The target is succinylglutamate-semialdehyde dehydrogenase from Capnocytophaga.

Target sequence: MNITLPPYATTEDLQKCMVIVREILDSKAITINDEQCQAIALEVMGISYAKGGDYSPEIIKSFAESYLKTSKYKE

Starting nanobody, numbered sequentially along its chain: QVQLQESGGGLVQPGGSLRLSCAASGFTSNNIGVSWVRQAPGEGREWVSRIEADDGTTYYADSVKGRFTIARDNVKNTLYLLMDSLKSDDTAVYYCARLDLSKDGSGLDKYWGQGTQVTVSS

Modelled complex:
Amino acid sequence: MNITLPPYATTEDLQKCMVIVREILDSKAITINDEQCQAIALEVMGISYAKGGDYSPEIIKSFAESYLKTSKYKE
Amino acid sequence: QVQLQESGGGLVQPGGSLRLSCAASGFTSNNIGVSWVRQAPGEGREWVSRIEADDGTTYYADSVKGRFTIARDNVKNTLYLLMDSLKSDDTAVYYCARLDLSKDGSGLDKYWGQGTQVTVSS
Repeated sequence: MNITLPPYATTEDLQKCMVIVREILDSKAITINDEQCQAIALEVMGISYAKGGDYSPEIIKSFAESYLKTSKYKE
Repeated sequence: QVQLQESGGGLVQPGGSLRLSCAASGFTSNNIGVSWVRQAPGEGREWVSRIEADDGTTYYADSVKGRFTIARDNVKNTLYLLMDSLKSDDTAVYYCARLDLSKDGSGLDKYWGQGTQVTVSS
């Protein structure tokens, strides 16, 4: 499937974001495949950019945690 | 079974407006937000907008800020994307997308509907 990176993002940024997403889900004992992980990472990066953030690991982790909230995680 | 169904697309002139709808059913989790994404001909999928399930916080890509509005109707379990001031660059198939937990809680799937075509032509 073709993908469109958010502005100024590199494939390295995407790979790092995918690692972060998987680490968060691993801590919850949740598994996903690479295609799903990539889709989530692209949305998280887009949200970060839209809120004036960048693609650094700390900023991405914050948005990824917010994106991945579930009833088990939050309430 | 899990289903997402987009509707409301069509052909409009630049400057025009459309409202897209996304009906959702069969999901097991209720605390995960819903997004609109789009795919123009020959392009990859591009994130457009998201609304969070718990507090209703909204996000918009820079390319649509001020022109598009995401909203939901929790009674009808329907997500909307109100599009104003449409441009030719907005021509794409629009999908609503969300995550859902597997029944045993050990997996997470991302779902899209079949999409609805929006064409903005001069």

All structures and binding outcomes here are computed predictions, so experiments might show something different.

## Mutant 1

Problem: If built, would a binder with Glu52 to Ser beat the starting design?

Solution: Most likely, yes. Glu52 only grazes target Ser66 and Tyr67, and Ser52 makes no lasting contact. However, binder Arg50 gains hydrogen bonds to target Tyr67, and binder Ile32 meets target Leu68, although some contacts elsewhere disappear. A smaller, uncharged residue may let its neighbours settle better. This mutant becomes the baseline.

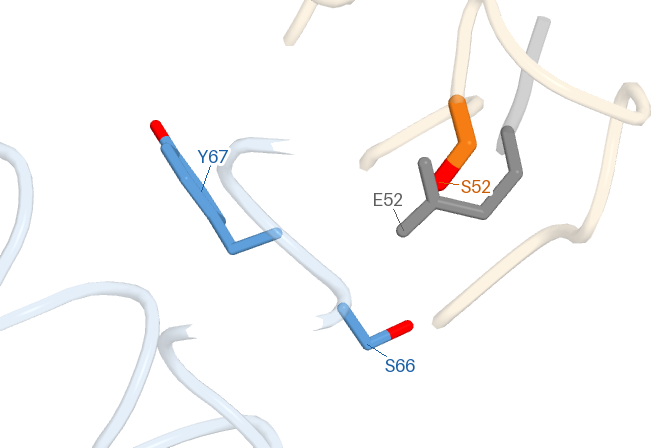
Glu52 to Ser, with the old side chain gray, the new one orange, and target Ser66 and Tyr67 blue. Only one of the repeated predictions is pictured each time, with dashes for its possible hydrogen bonds; the discussion ignores those that don't recur across predictions.

## Mutant 2

Problem: Good or bad for binding: Asn31 to Ile, Lys103 to Glu and Gly107 to Ser?

Solution: Good, by prediction. Ile31 has no steady partner, and Ser107 brushes target Ile30 and Thr31 as glycine does. Glu103 comes just within reach of target Lys74, suggesting charge attraction, but no single swap can take the credit. All three join the baseline.

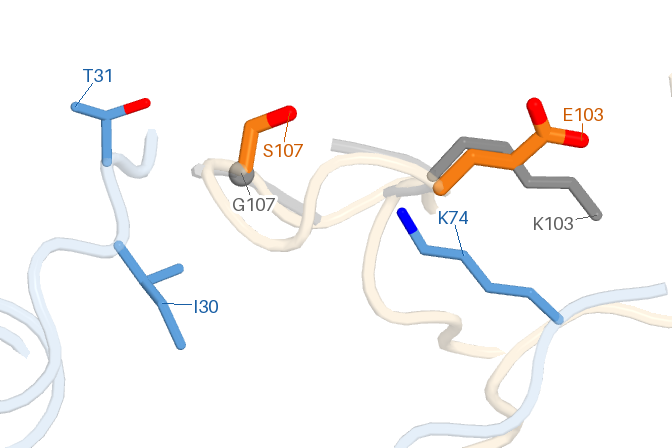
Gly107 to Ser and Lys103 to Glu, with target Ile30, Thr31 and Lys74.

## Mutant 3

Problem: Do Tyr59 to Ala, Leu99 to Ile and Asp109 to Leu favour binding or disfavour it?

Solution: They strongly disfavour predicted binding. Ala59 loses tyrosine's packing against target Ile47 and Lys51, while the other two positions keep their contacts. The salt bridge to target Glu43 passes from binder Arg50 to Lys110. The lost packing may matter, but the effects cannot be separated.

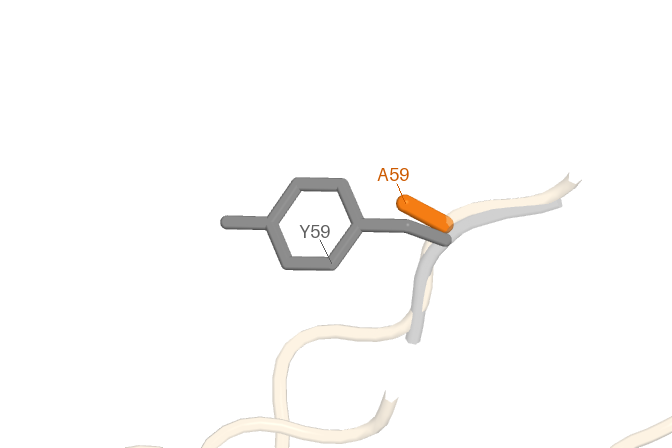
Tyr59 to Ala, with the baseline overlaid on the mutant's pose.

## Mutant 4

Problem: Say we swap Leu101 to Ser. Gain, loss or no real change in binding?

Solution: A large predicted loss. Leu101, in the binder's CDR3 loop, rests against target Ile30, and the mutant cannot be placed reliably on the target. Small, polar serine is probably a poor substitute in that hydrophobic contact.

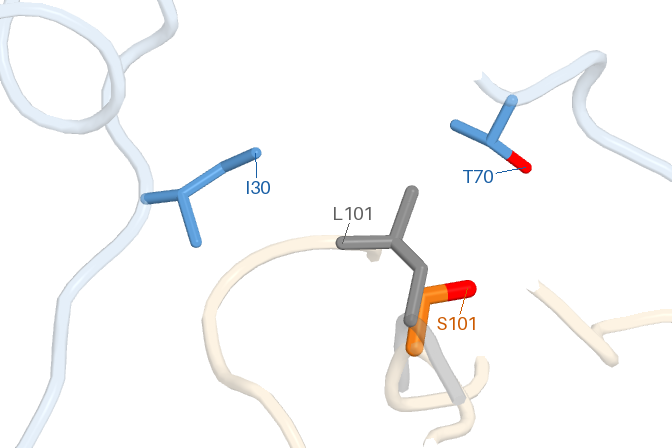
Leu101 to Ser on the baseline pose, with target Ile30 and Thr70.

## Mutant 5

Problem: Frankly, are Tyr59 to Asp, Leu101 to Val and Ser107 to Asn bad news for binding?

Solution: Yes, predicted binding suffers greatly, and no dependable complex emerges. Aspartate puts charge where tyrosine covers target Ile47, and valine shortens the side chain touching target Ile30. Either could hurt, as could Asn107.

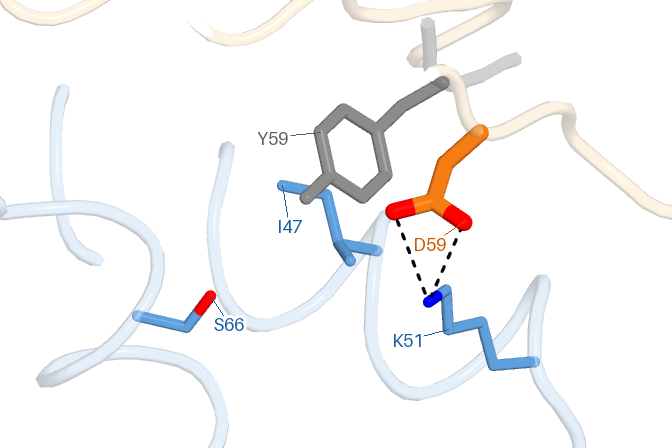
Tyr59 to Asp, with target Ile47, Lys51 and Ser66.

## Mutant 6

Problem: Would a binder built with Ser29 to Tyr, Ile32 to Trp and Leu108 to Asn beat the baseline?

Solution: Probably not; it is predicted to fall far short, with its placement uncertain. In the baseline, Ser29 skims target Tyr73, binder Ile32 touches target Leu68 and Thr70, and Leu108 nestles against target Ile30 and Ile32. Tryptophan may crowd its site, and asparagine may be too polar for the isoleucine patch.

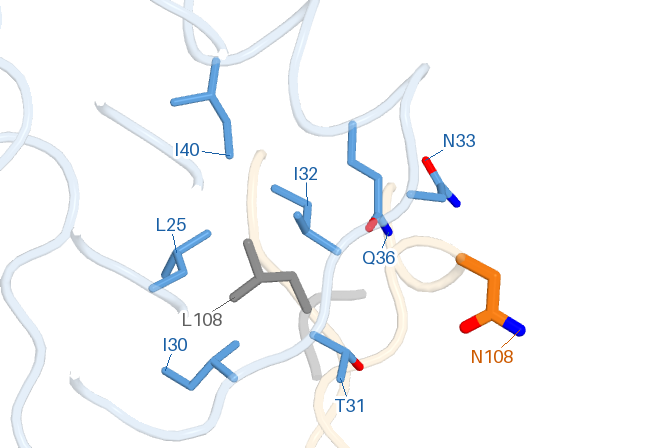
Leu108 to Asn on the baseline pose, with target Leu25, Ile30, Ile32 and Gln36.

## Mutant 7

Problem: Good or bad for binding: Tyr59 to Pro?

Solution: Very bad, as modelled. Pro59 still touches target Ile47 but loses target Lys51. Proline also restricts the backbone and lacks an amide hydrogen, so it may distort this stretch of CDR2.

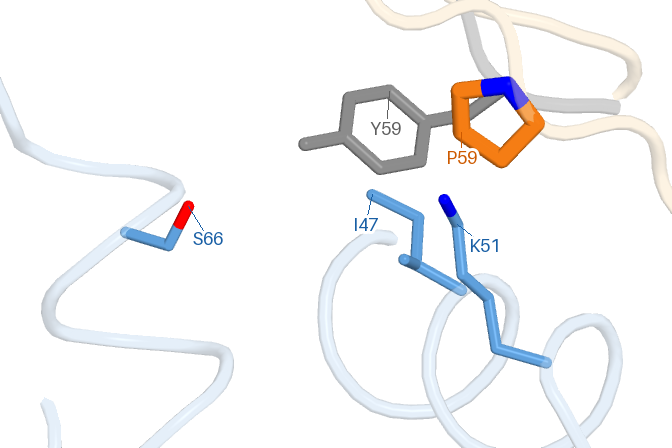
Tyr59 to Pro, with target Ile47, Lys51 and Ser66.

## Mutant 8

Problem: Does Gly105 to Tyr favour binding or disfavour it?

Solution: It heavily disfavours computed binding, leaving no trustworthy arrangement. Gly105 lightly touches target Ala29 and Ile30. A ring may not fit there, or the loop may need glycine's flexibility.

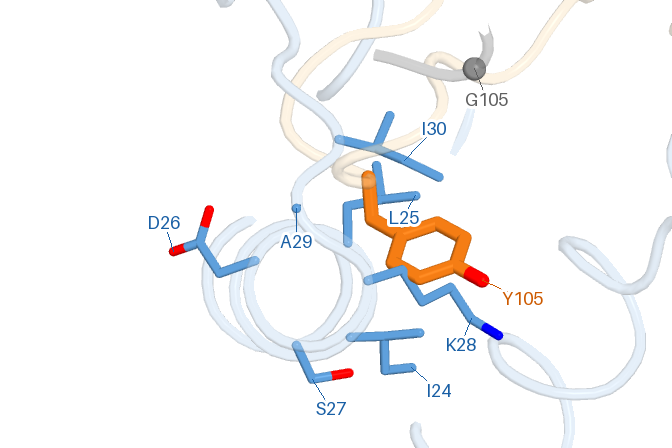
Gly105 to Tyr on the baseline pose, with target Ile24 through Ile30.

## Mutant 9

Problem: Say we introduce Ser35 to Lys, Leu101 to Val and Glu103 to Arg. Gain, loss or no real change?

Solution: A large predicted loss, with no reliable bound structure. Ser35 hydrogen-bonds to target Glu43, and lysine may be too long there despite its complementary charge. Val101 could weaken packing with target Ile30, and Arg103 could repel target Lys74. The blame cannot be assigned.

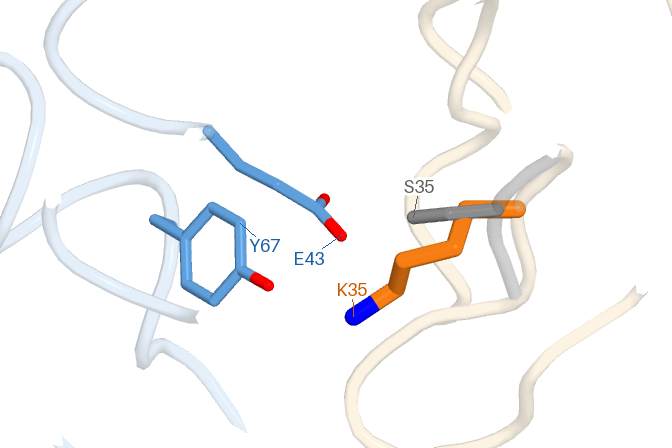
Ser35 to Lys on the baseline pose, with target Glu43 and Tyr67.

## Mutant 10

Problem: Frankly, is Tyr59 to Ile bad news for binding?

Solution: No, good news: predicted binding rises. Ile59 only grazes target Ile47 and Lys51, but binder Trp47 now packs against target Ala50 and Lys51, and binder Asp54 against target Thr70. Backbone hydrogen bonds to target Asn2 and Thr4 disappear. A compact hydrophobic side chain may let neighbours fit more closely. Ile59 joins the baseline.

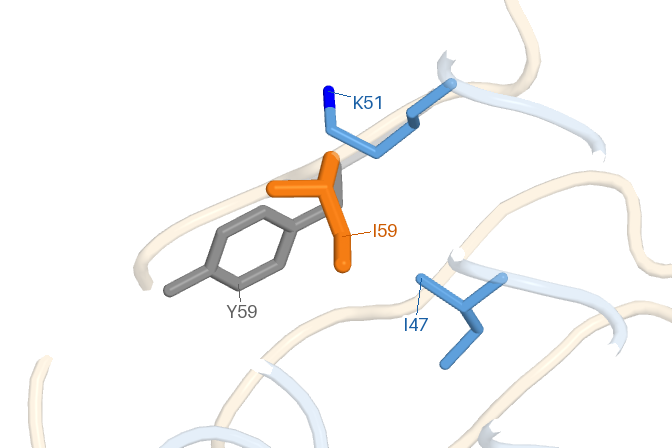
Tyr59 to Ile in the mutant's pose, with target Ile47 and Lys51.

## Mutant 11

Problem: If built, would the Arg50 to Ser mutant beat the baseline?

Solution: Probably not; it is expected to fall far short and finds no convincing fit. Arg50 forms a salt bridge with target Glu43, lies against target Tyr67 and hydrogen-bonds to its backbone. Serine presumably lacks the reach and charge for those jobs.

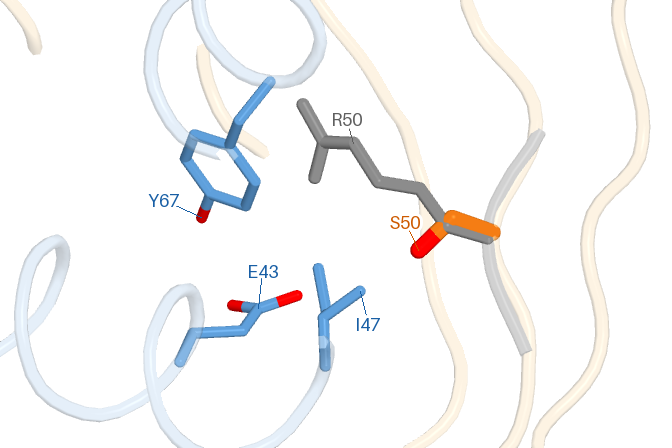
Arg50 to Ser on the baseline pose, with target Glu43, Ile47 and Tyr67.

## Mutant 12

Problem: Good or bad for binding: binder Ile32 to Val, Ser106 to Leu and Leu108 to Ala?

Solution: Very bad, by prediction, with the pose left uncertain. Two swaps trim hydrophobic contacts: binder Ile32 meets target Leu68 and Thr70, while Leu108 meets target Leu25 and Ile30. Ser106 bonds to target Thr31 through the backbone, which leucine could also do. Lost packing is plausible but unproven.

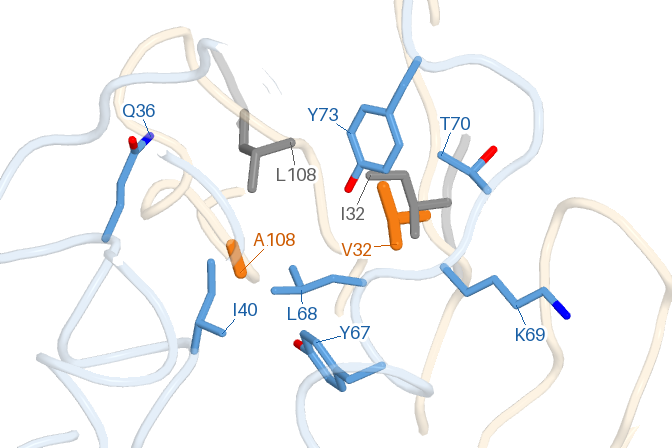
Leu108 to Ala and Ile32 to Val on the baseline pose, with target Gln36, Ile40, Leu68 and Thr70.

## Mutant 13

Problem: Does Arg50 to Leu favour binding or disfavour it?

Solution: It strongly disfavours predicted binding. Leucine still touches target Glu43 and Tyr67, but the salt bridge and hydrogen bond vanish. Together with the serine mutant, this suggests that position 50 needs arginine's polar tip as well as its bulk.

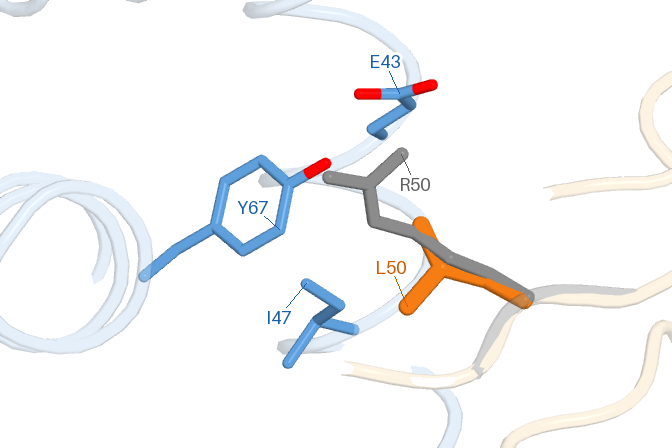
Arg50 to Leu in the mutant's pose, with target Glu43, Ile47 and Tyr67.

## Mutant 14

Problem: Say we swap Asp54 to Asn. Gain, loss or no real change?

Solution: A large computed loss. Asp54 sits against target Thr70 and Ser71, hydrogen-bonding to the serine's backbone and side chain. Asn54 instead touches target Lys69. Although similar in size, the amide probably cannot accept those bonds as well as the carboxylate.

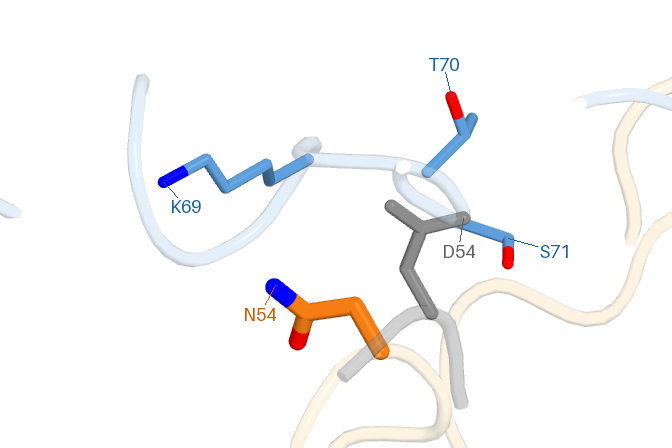
Asp54 to Asn, with target Lys69, Thr70 and Ser71.

## Mutant 15

Problem: Frankly, is Asp109 to Asn bad news for binding?

Solution: Yes, predicted binding drops sharply. Both residues merely brush target Gln36, so local contacts do not explain it. Elsewhere, binder Asp54 loses its hold on target Thr70 and the Ser71 backbone, suggesting an indirect effect.

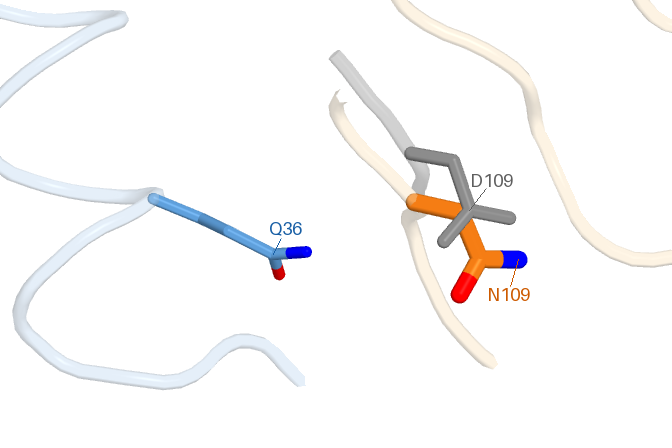
Asp109 to Asn, with target Gln36.

## Mutant 16

Problem: Would a binder built with Leu101 to Phe, Glu103 to Ser and Ser106 to Tyr beat the baseline?

Solution: Probably not; it is predicted to fall far short. The binder shifts, and position 101 trades target Lys72 and Tyr73 for Ile30 and Thr70. Tyr106 keeps the backbone bond to target Thr31, and position 103 has no steady partner either way. The added rings may force the shift, though neither is tested alone.

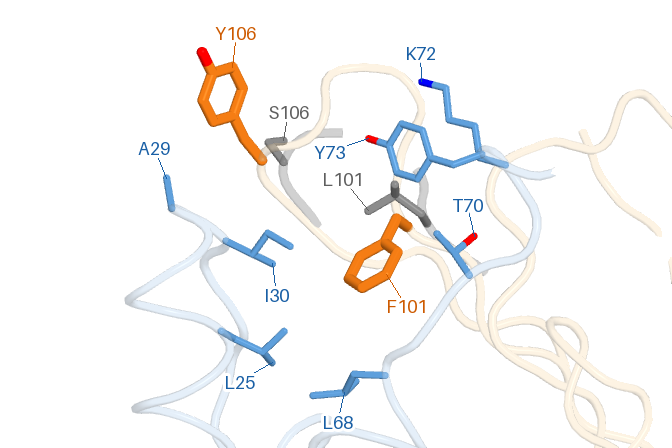
Leu101 to Phe and Ser106 to Tyr, with target Ile30, Thr70, Lys72 and Tyr73.

## What the predictions favour

Mutant 10 ranks highest, with far better predicted binding than the start. It carries Asn31 to Ile, Glu52 to Ser, Tyr59 to Ile, Lys103 to Glu and Gly107 to Ser.

Final sequence: QVQLQESGGGLVQPGGSLRLSCAASGFTSNIIGVSWVRQAPGEGREWVSRISADDGTTIYADSVKGRFTIARDNVKNTLYLLMDSLKSDDTAVYYCARLDLSEDGSSLDKYWGQGTQVTVSS

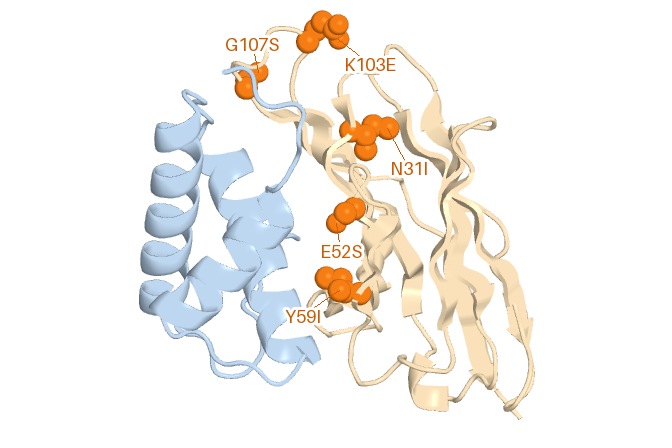
The whole final complex, with the target pale blue, the binder pale orange and the changed side chains as orange spheres.

The predictions favour a binder that surrounds target Glu43 with positive Arg50 and Lys110 and small, polar Ser35, while its Asp54 hydrogen-bonds to target Ser71. Packing comes from binder Trp47 and Leu99 on the target's helices, and from binder Ile32, Leu101 and Leu108 around its loops. Binder Ser106 pairs backbones with target Thr31.

Within the binder, they also favour a small, neutral residue at 52, isoleucine at 59, glycine at 105 and aspartate at 109. They argue against proline at 59, serine at 101, a bulky ring at 105, and removing the charge at 50, 54 or 109.